# A helical minibinder against a DUF302 domain-containing protein

The target, a DUF302 domain-containing protein from Actinomycetes (possibly a single domain of it): MDAYADPDGELGIGTVVHGDFDEVVERTRAAIAEGGFGVLTEIDVTATLRDKLGREIERLLILGACNPAFAAEALDASRDVSLVMPCNVVVREDPALGADAVRVVAMSPAAMGRMAGVAGLGDLMGRAEEMMRGIIGSLE

The starting binder, 64 residues long: SLFAFAAEQMEVIFDYYLKKGKSYEELEGSFERHLKNFKMMGASEEEIKQYRELMDELLELFLQ

In silico complex, binder last:
């Protein structure tokens, strides 16, 4: 089992940050940038469920993080890697841990590579994994 | 270009550090860590030179 697995997600690299949700999101964006990734997509799940269904959940934001050099190299190996890109970084409240607890969990690039099943991506995904662990680690 | 992408990230870092009232040394450290990642991505010697030029400009701006 990979060292970054937790009970709720074997696919993720995660940590808990205590603070205001909006401040943690800002901090996460800066960490992503410092780590060499850009945010390409953003999904406010909380707002979407409220707007479409009238359903309330804790604050949950998905940031689609991409490193274009890594993306280009991965796409050269197989266009089908697009099914698992960009790498999602989920920022969500975790009420079970307390009112100020914010989980930040990034999709593991190594896990993405295994799911895509493309030969020859291991080194690339290993480098991306190291970078993402650095990003999440900087939030601890 | 790879440098153009890096420059966008440097602006995100700069804006965050400025907003939060971080020190010059903290921002400089962040840029050096980001540069390490930029080099790992295969940045050319010319791109690294461009990076350091922009870094110097942003650090000077930060002091104003």

The site ran along a target helix bearing E23, E26, R27, A30, A33 and E34, through G36, F37 and G38, to a neighboring patch around N67, P68, A69, F70 and M131. The binder addressed it with its first two helices. All structures and binding effects described here were computed, not measured.

Each variant was built on the baseline, the best design up to that point, and its mutations were carried forward only if it improved on that design.

## 1. M41N

The predicted binding outcome for M41N, compared with the starting baseline, was a wash. On binder helix 2, methionine had rested against target N67, F70 and M131. Asparagine instead hydrogen-bonded to N67 and touched A69, so a polar contact may have compensated for lost nonpolar packing.

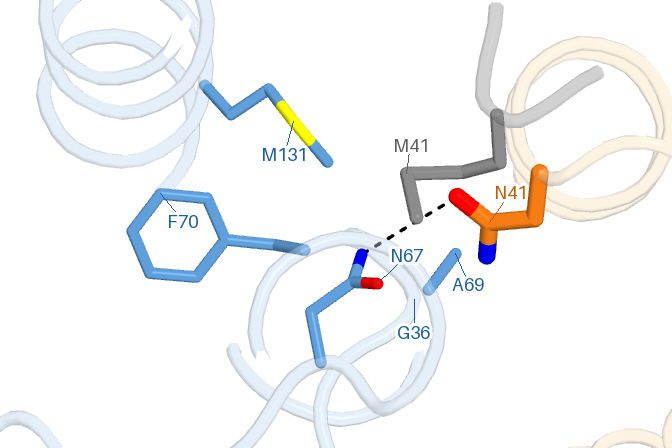
M41N, with the old side chain gray, the new one orange and target residues, including N67, A69, F70 and M131, blue. These views use one predicted model apiece and draw its polar contacts as dashes; a bond that most other predictions lack is treated as absent in the text.

## 2. K20N

Given K20N, binding was expected to be unaltered. This helix 1 position gave up its salt bridge to target E23, and binder K19 lost its own to E26. These charge pairs apparently contributed little, as is common where water competes for them.

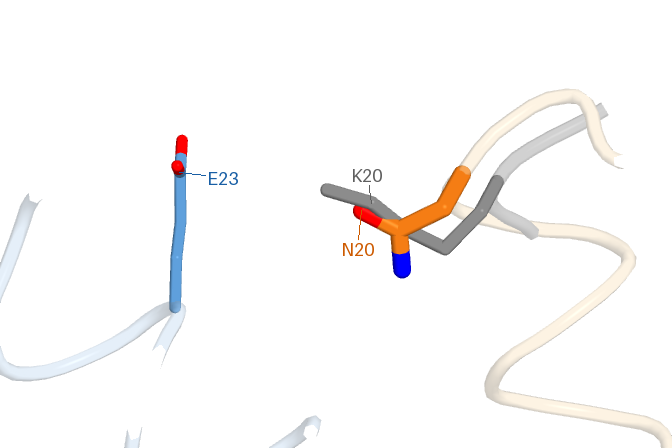
K20N beside target E23.

## 3. S30A and L58Y

Together, S30A and L58Y destabilized the modelled complex. Alanine lacked the hydroxyl through which S30, on helix 2, had hydrogen-bonded to target E34. That loss was a plausible cause, but position 58 on helix 3, despite having no consistent target contact as either residue, could have acted through the binder's fold.

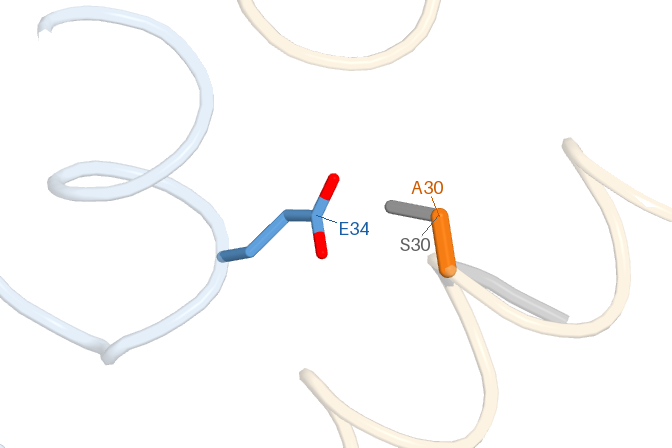
S30A beside target E34.

## 4. Y16K

Under Y16K, predicted affinity fell sharply. The helix 1 tyrosine had lain across target E26, R27 and A30, whereas the variant could not be placed reliably on the target. A flexible lysine probably could not replace the broad ring, even with an acidic residue nearby.

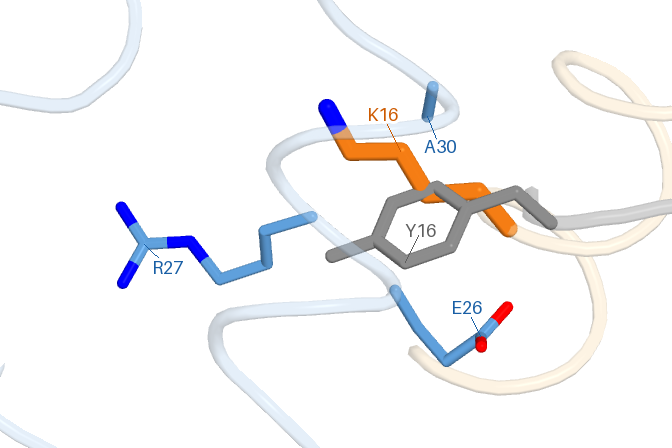
Y16K with target E26, R27 and A30.

## 5. F5L and M41I

Relative to the baseline, F5L with M41I brought neither gain nor loss in computed binding. On helix 1, F5 had covered target G36, F37, G38 and P68, of which leucine kept only P68. Isoleucine at 41 met A69 and F70, leaving N67 and M131, and binder Q9 lost its hydrogen bond to the F37 backbone. The contacts did not explain why these losses were tolerated.

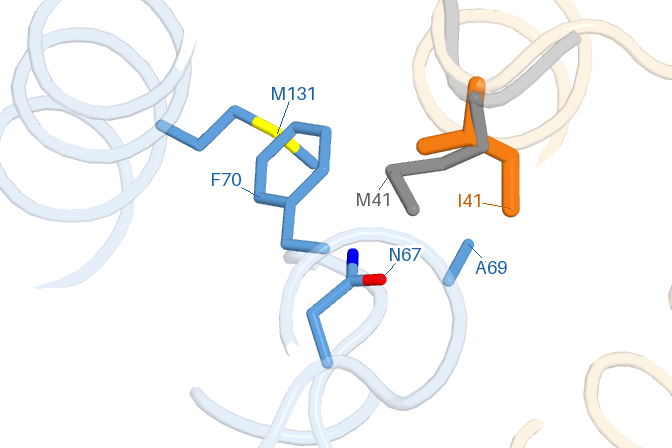
M41I with target N67, A69, F70 and M131.

## 6. I13W and M40Y

With I13W and M40Y, the expectation was diminished binding. Tryptophan on helix 1 added target A30 to the existing A33 and E34 contacts, and tyrosine on helix 2 hydrogen-bonded to R127, which methionine had only grazed. Target E34, however, lost hydrogen bonds from binder S30 and N37 and packing from R33, while gaining a bond from Y17. Disturbance around E34 may have outweighed what the larger rings added.

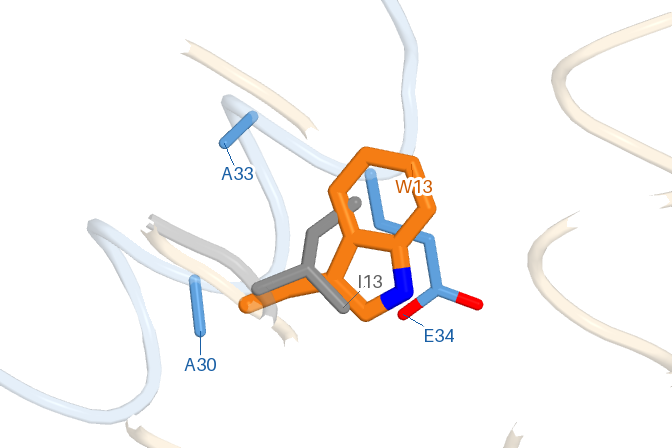
I13W with target A30, A33 and E34.

## 7. V12Q

V12Q left the predicted stability of the complex about the same. Valine on helix 1 had sat against target A33, which glutamine merely brushed. That small hydrophobic contact therefore seemed dispensable.

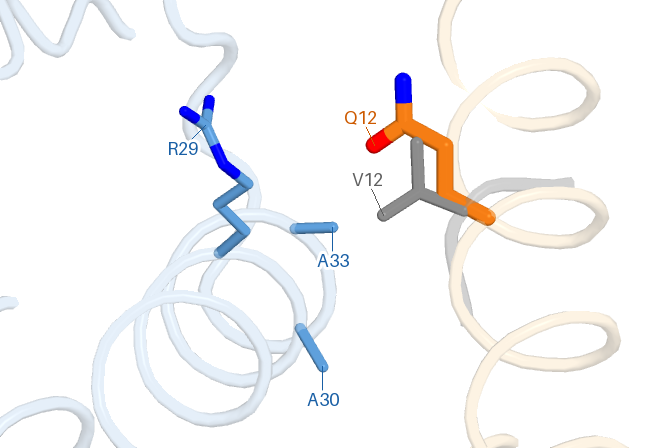
V12Q with target R29, A30 and A33.

## 8. Q9V and V12F

Under Q9V and V12F, computed affinity dropped steeply. Both original helix 1 residues had touched target A33, and Q9 had hydrogen-bonded to the backbone of G36 and F37. No trustworthy bound arrangement emerged for the variant. Valine's inability to form side-chain hydrogen bonds, crowding by phenylalanine, or both could have been responsible.

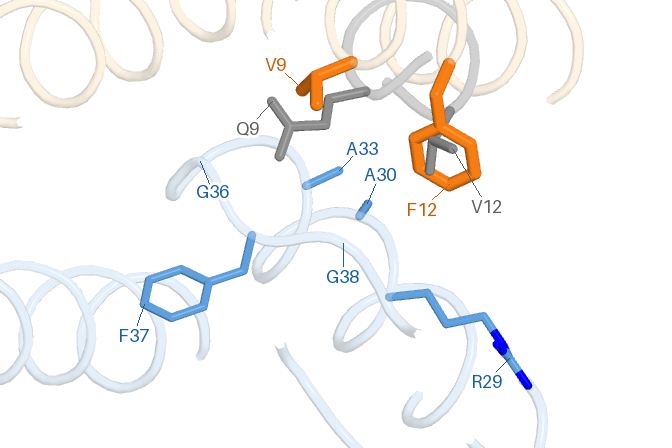
Q9V and V12F with target residues including A33, G36 and F37.

## 9. V12E and K20E

The predicted result of V12E with K20E was a loss against the baseline. Binder E12 scarcely reached target A33, the salt bridges to E23 and E26 disappeared, and binder F5 lost contact with F37. Since neutral replacements at 12 and 20 had each been tolerated, repulsion between the new carboxylates and the acidic target helix was a reasonable explanation.

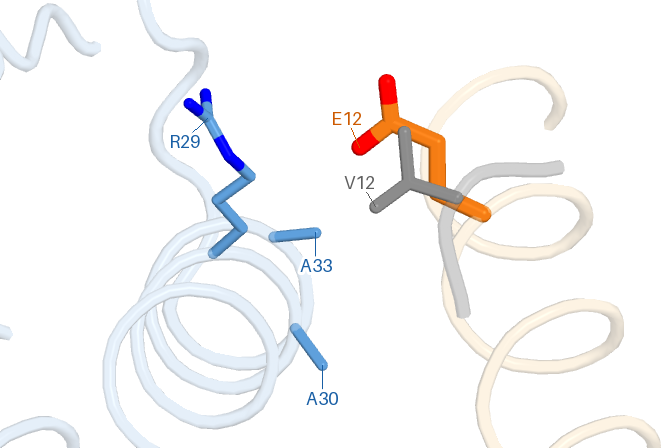
V12E with target R29, A30 and A33.

## 10. Y17H and M41V

Given Y17H and M41V, modelled binding improved, and this variant became the baseline. On helix 1, Y17 had only skimmed target E34, and histidine made no lasting contact. Valine at 41 kept the nonpolar partners F70 and M131 but released N67, while binder Q9 exchanged its hydrogen bond to F37 for packing. These changes neither clearly explained the gain nor singled out one mutation.

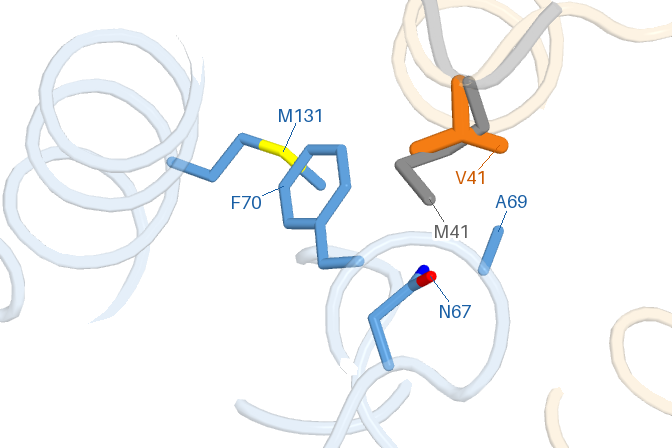
M41V with target N67, A69, F70 and M131.

## 11. Q9N

Q9N was predicted to stabilize the complex and joined the baseline. Glutamine had contacted target A33, G36 and F37, bonding to the G36 backbone. Asparagine, one methylene shorter, lay against A33 and bonded to that residue's backbone instead. Elsewhere, binder M40 gained packing with R127 and E130 and a backbone hydrogen bond with R127. The shorter amide may have let the binder seat more closely while still satisfying the target's main chain.

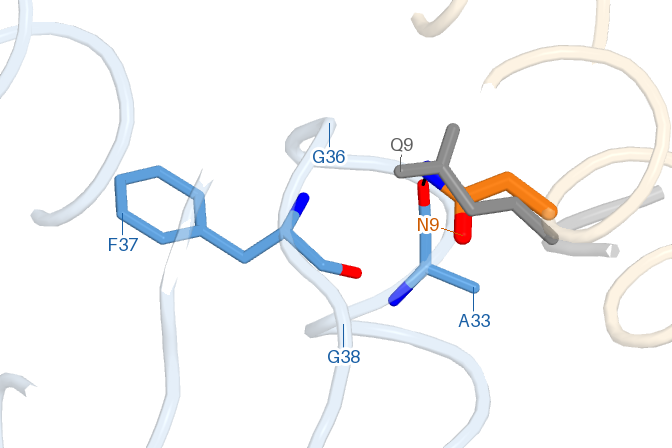
Q9N with target A33, G36, F37 and G38.

## 12. I13V and N37D

Under I13V and N37D, expected affinity went down markedly. Valine preserved the contacts with target A33 and E34, but aspartate on helix 2 kept only M131, losing G35 and the hydrogen bond to the E34 backbone. The bonds recently gained by binder N9 and M40 also vanished. Aspartate ordinarily cannot donate a hydrogen bond to a carbonyl, which made N37D the likelier cause, although it was not tested alone.

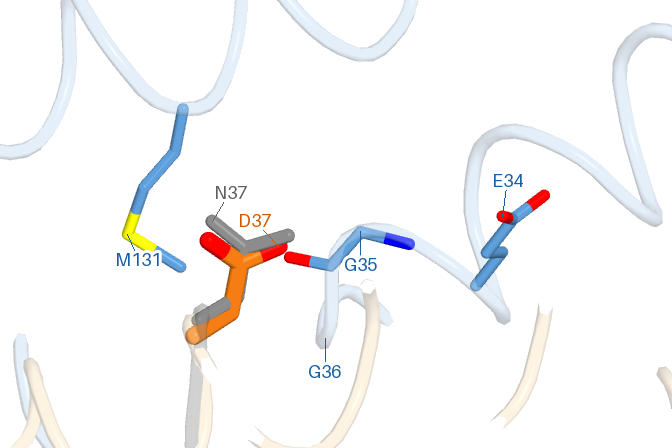
N37D with target E34, G35, G36 and M131.

## 13. Y16Q and V41A

For Y16Q with V41A, the computed binding outcome was a large loss. Glutamine retained only target A30 of the tyrosine's partners, and alanine made just glancing contacts where valine had engaged F70 and M131. Binder N9 lost its bond to A33, and K20 lost a salt bridge that by then ran to E26. Reduced packing at both ends of the site probably lay behind the decline.

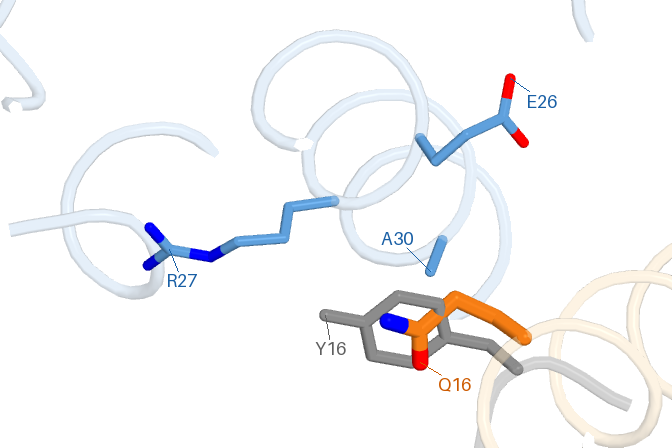
Y16Q with target E26, R27 and A30.

## 14. V41M and A43P

With V41M and A43P, binding was expected to improve, and both entered the baseline. The restored methionine lay against target N67 and A69 rather than F70 and M131, while binder F5 gained contact with G36 and M40 lost E130. Position 43, in a binder loop, had no persistent target contact before or after. Proline may have stiffened that loop, but its effect could not be separated from the methionine's.

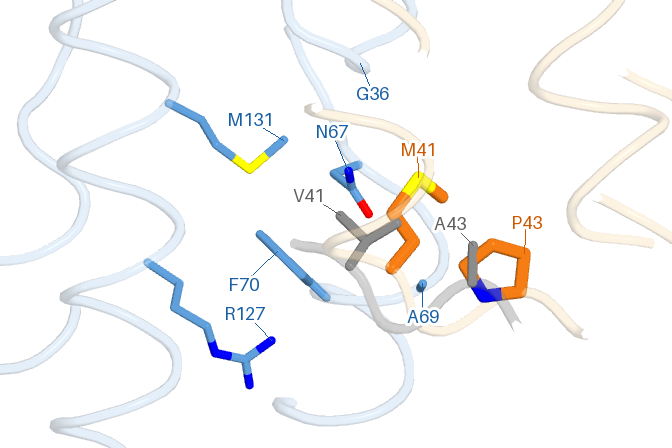
V41M and A43P with target residues including N67, A69, F70 and M131.

## 15. I13N and Y16T

I13N with Y16T severely destabilized the predicted complex. Asparagine left target A33 and hardly reached E34, while threonine kept A30 but not E26 or R27. Binder K19 and K20 both lost their salt bridges to E26. Small polar residues seemed unable to cover this alanine-bearing face of the target helix.

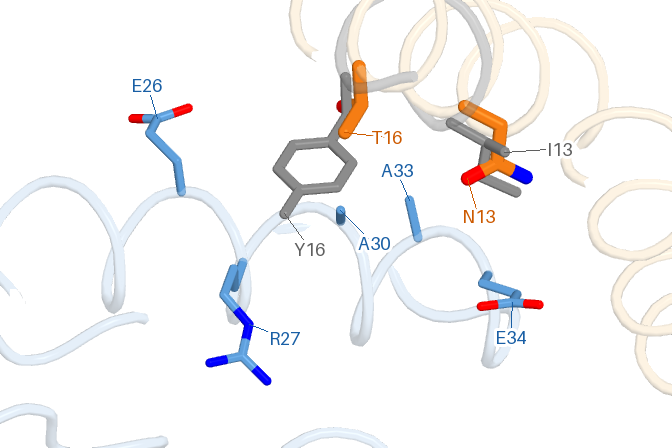
Y16T and I13N with target E26, R27, A30, A33 and E34.

## 16. H34Y and M41Y

Under H34Y and M41Y, modelled affinity fell far below the baseline. On helix 2, binder H34 had leaned on target E34, and M41 on N67 and A69. The variant's position on the target was too uncertain to assign new contacts. Either tyrosine may have been too bulky for its place.

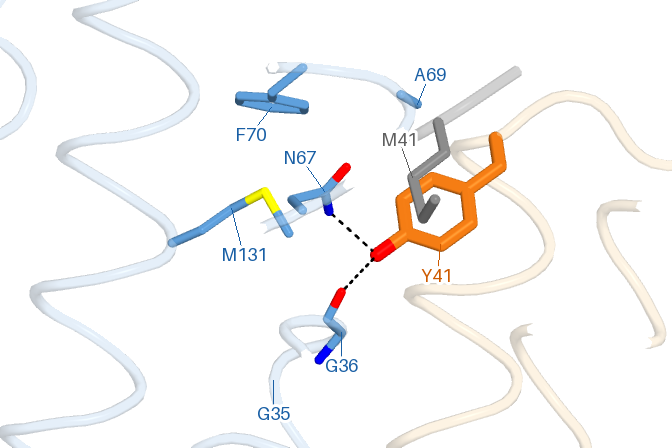
M41Y with target residues including N67, A69, F70 and M131.

## The final design

The best design was variant 14: SLFAFAAENMEVIFDYHLKKGKSYEELEGSFERHLKNFKMMGPSEEEIKQYRELMDELLELFLQ

It differed from the start by Q9N, Y17H and A43P, position 41 having returned to methionine, and was predicted to bind far better. In its confidently modelled interface, binder N9 bonded to the backbone of target F37 rather than A33, so the exact partner of that amide remained uncertain.

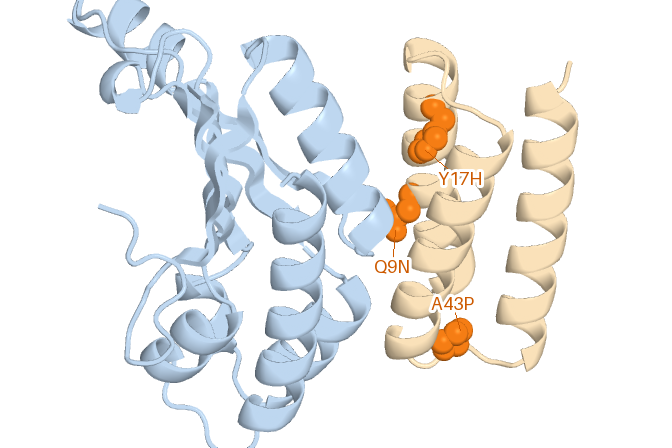
The final complex, with the target pale blue, the binder pale orange and side chains that differ from the start as orange spheres.

## What the target asked of a binder

The predictions favored an aromatic ring at binder position 16, spanning target E26, R27 and A30, and a branched hydrophobic residue at 13, against A33 and E34. Every variant lacking Y16 fared far worse, although only Y16K isolated that position. They also favored amides able to bond to the target backbone, with asparagine preferred to glutamine at 9 and, less certainly, to aspartate at 37. Target E34 appeared best served by the binder's S30 hydroxyl, R33 charge and H34 ring together.

Binder positions 5, 12, 20 and 41 allowed more latitude, accepting leucine, glutamine, asparagine and several medium-sized residues, respectively. On the evidence of paired mutations, the predictions argued against adding negative charge opposite the acidic helix, removing hydrogen-bond donors at 9, 30 or 37, and introducing large aromatic side chains at 12, 13, 34 or 41.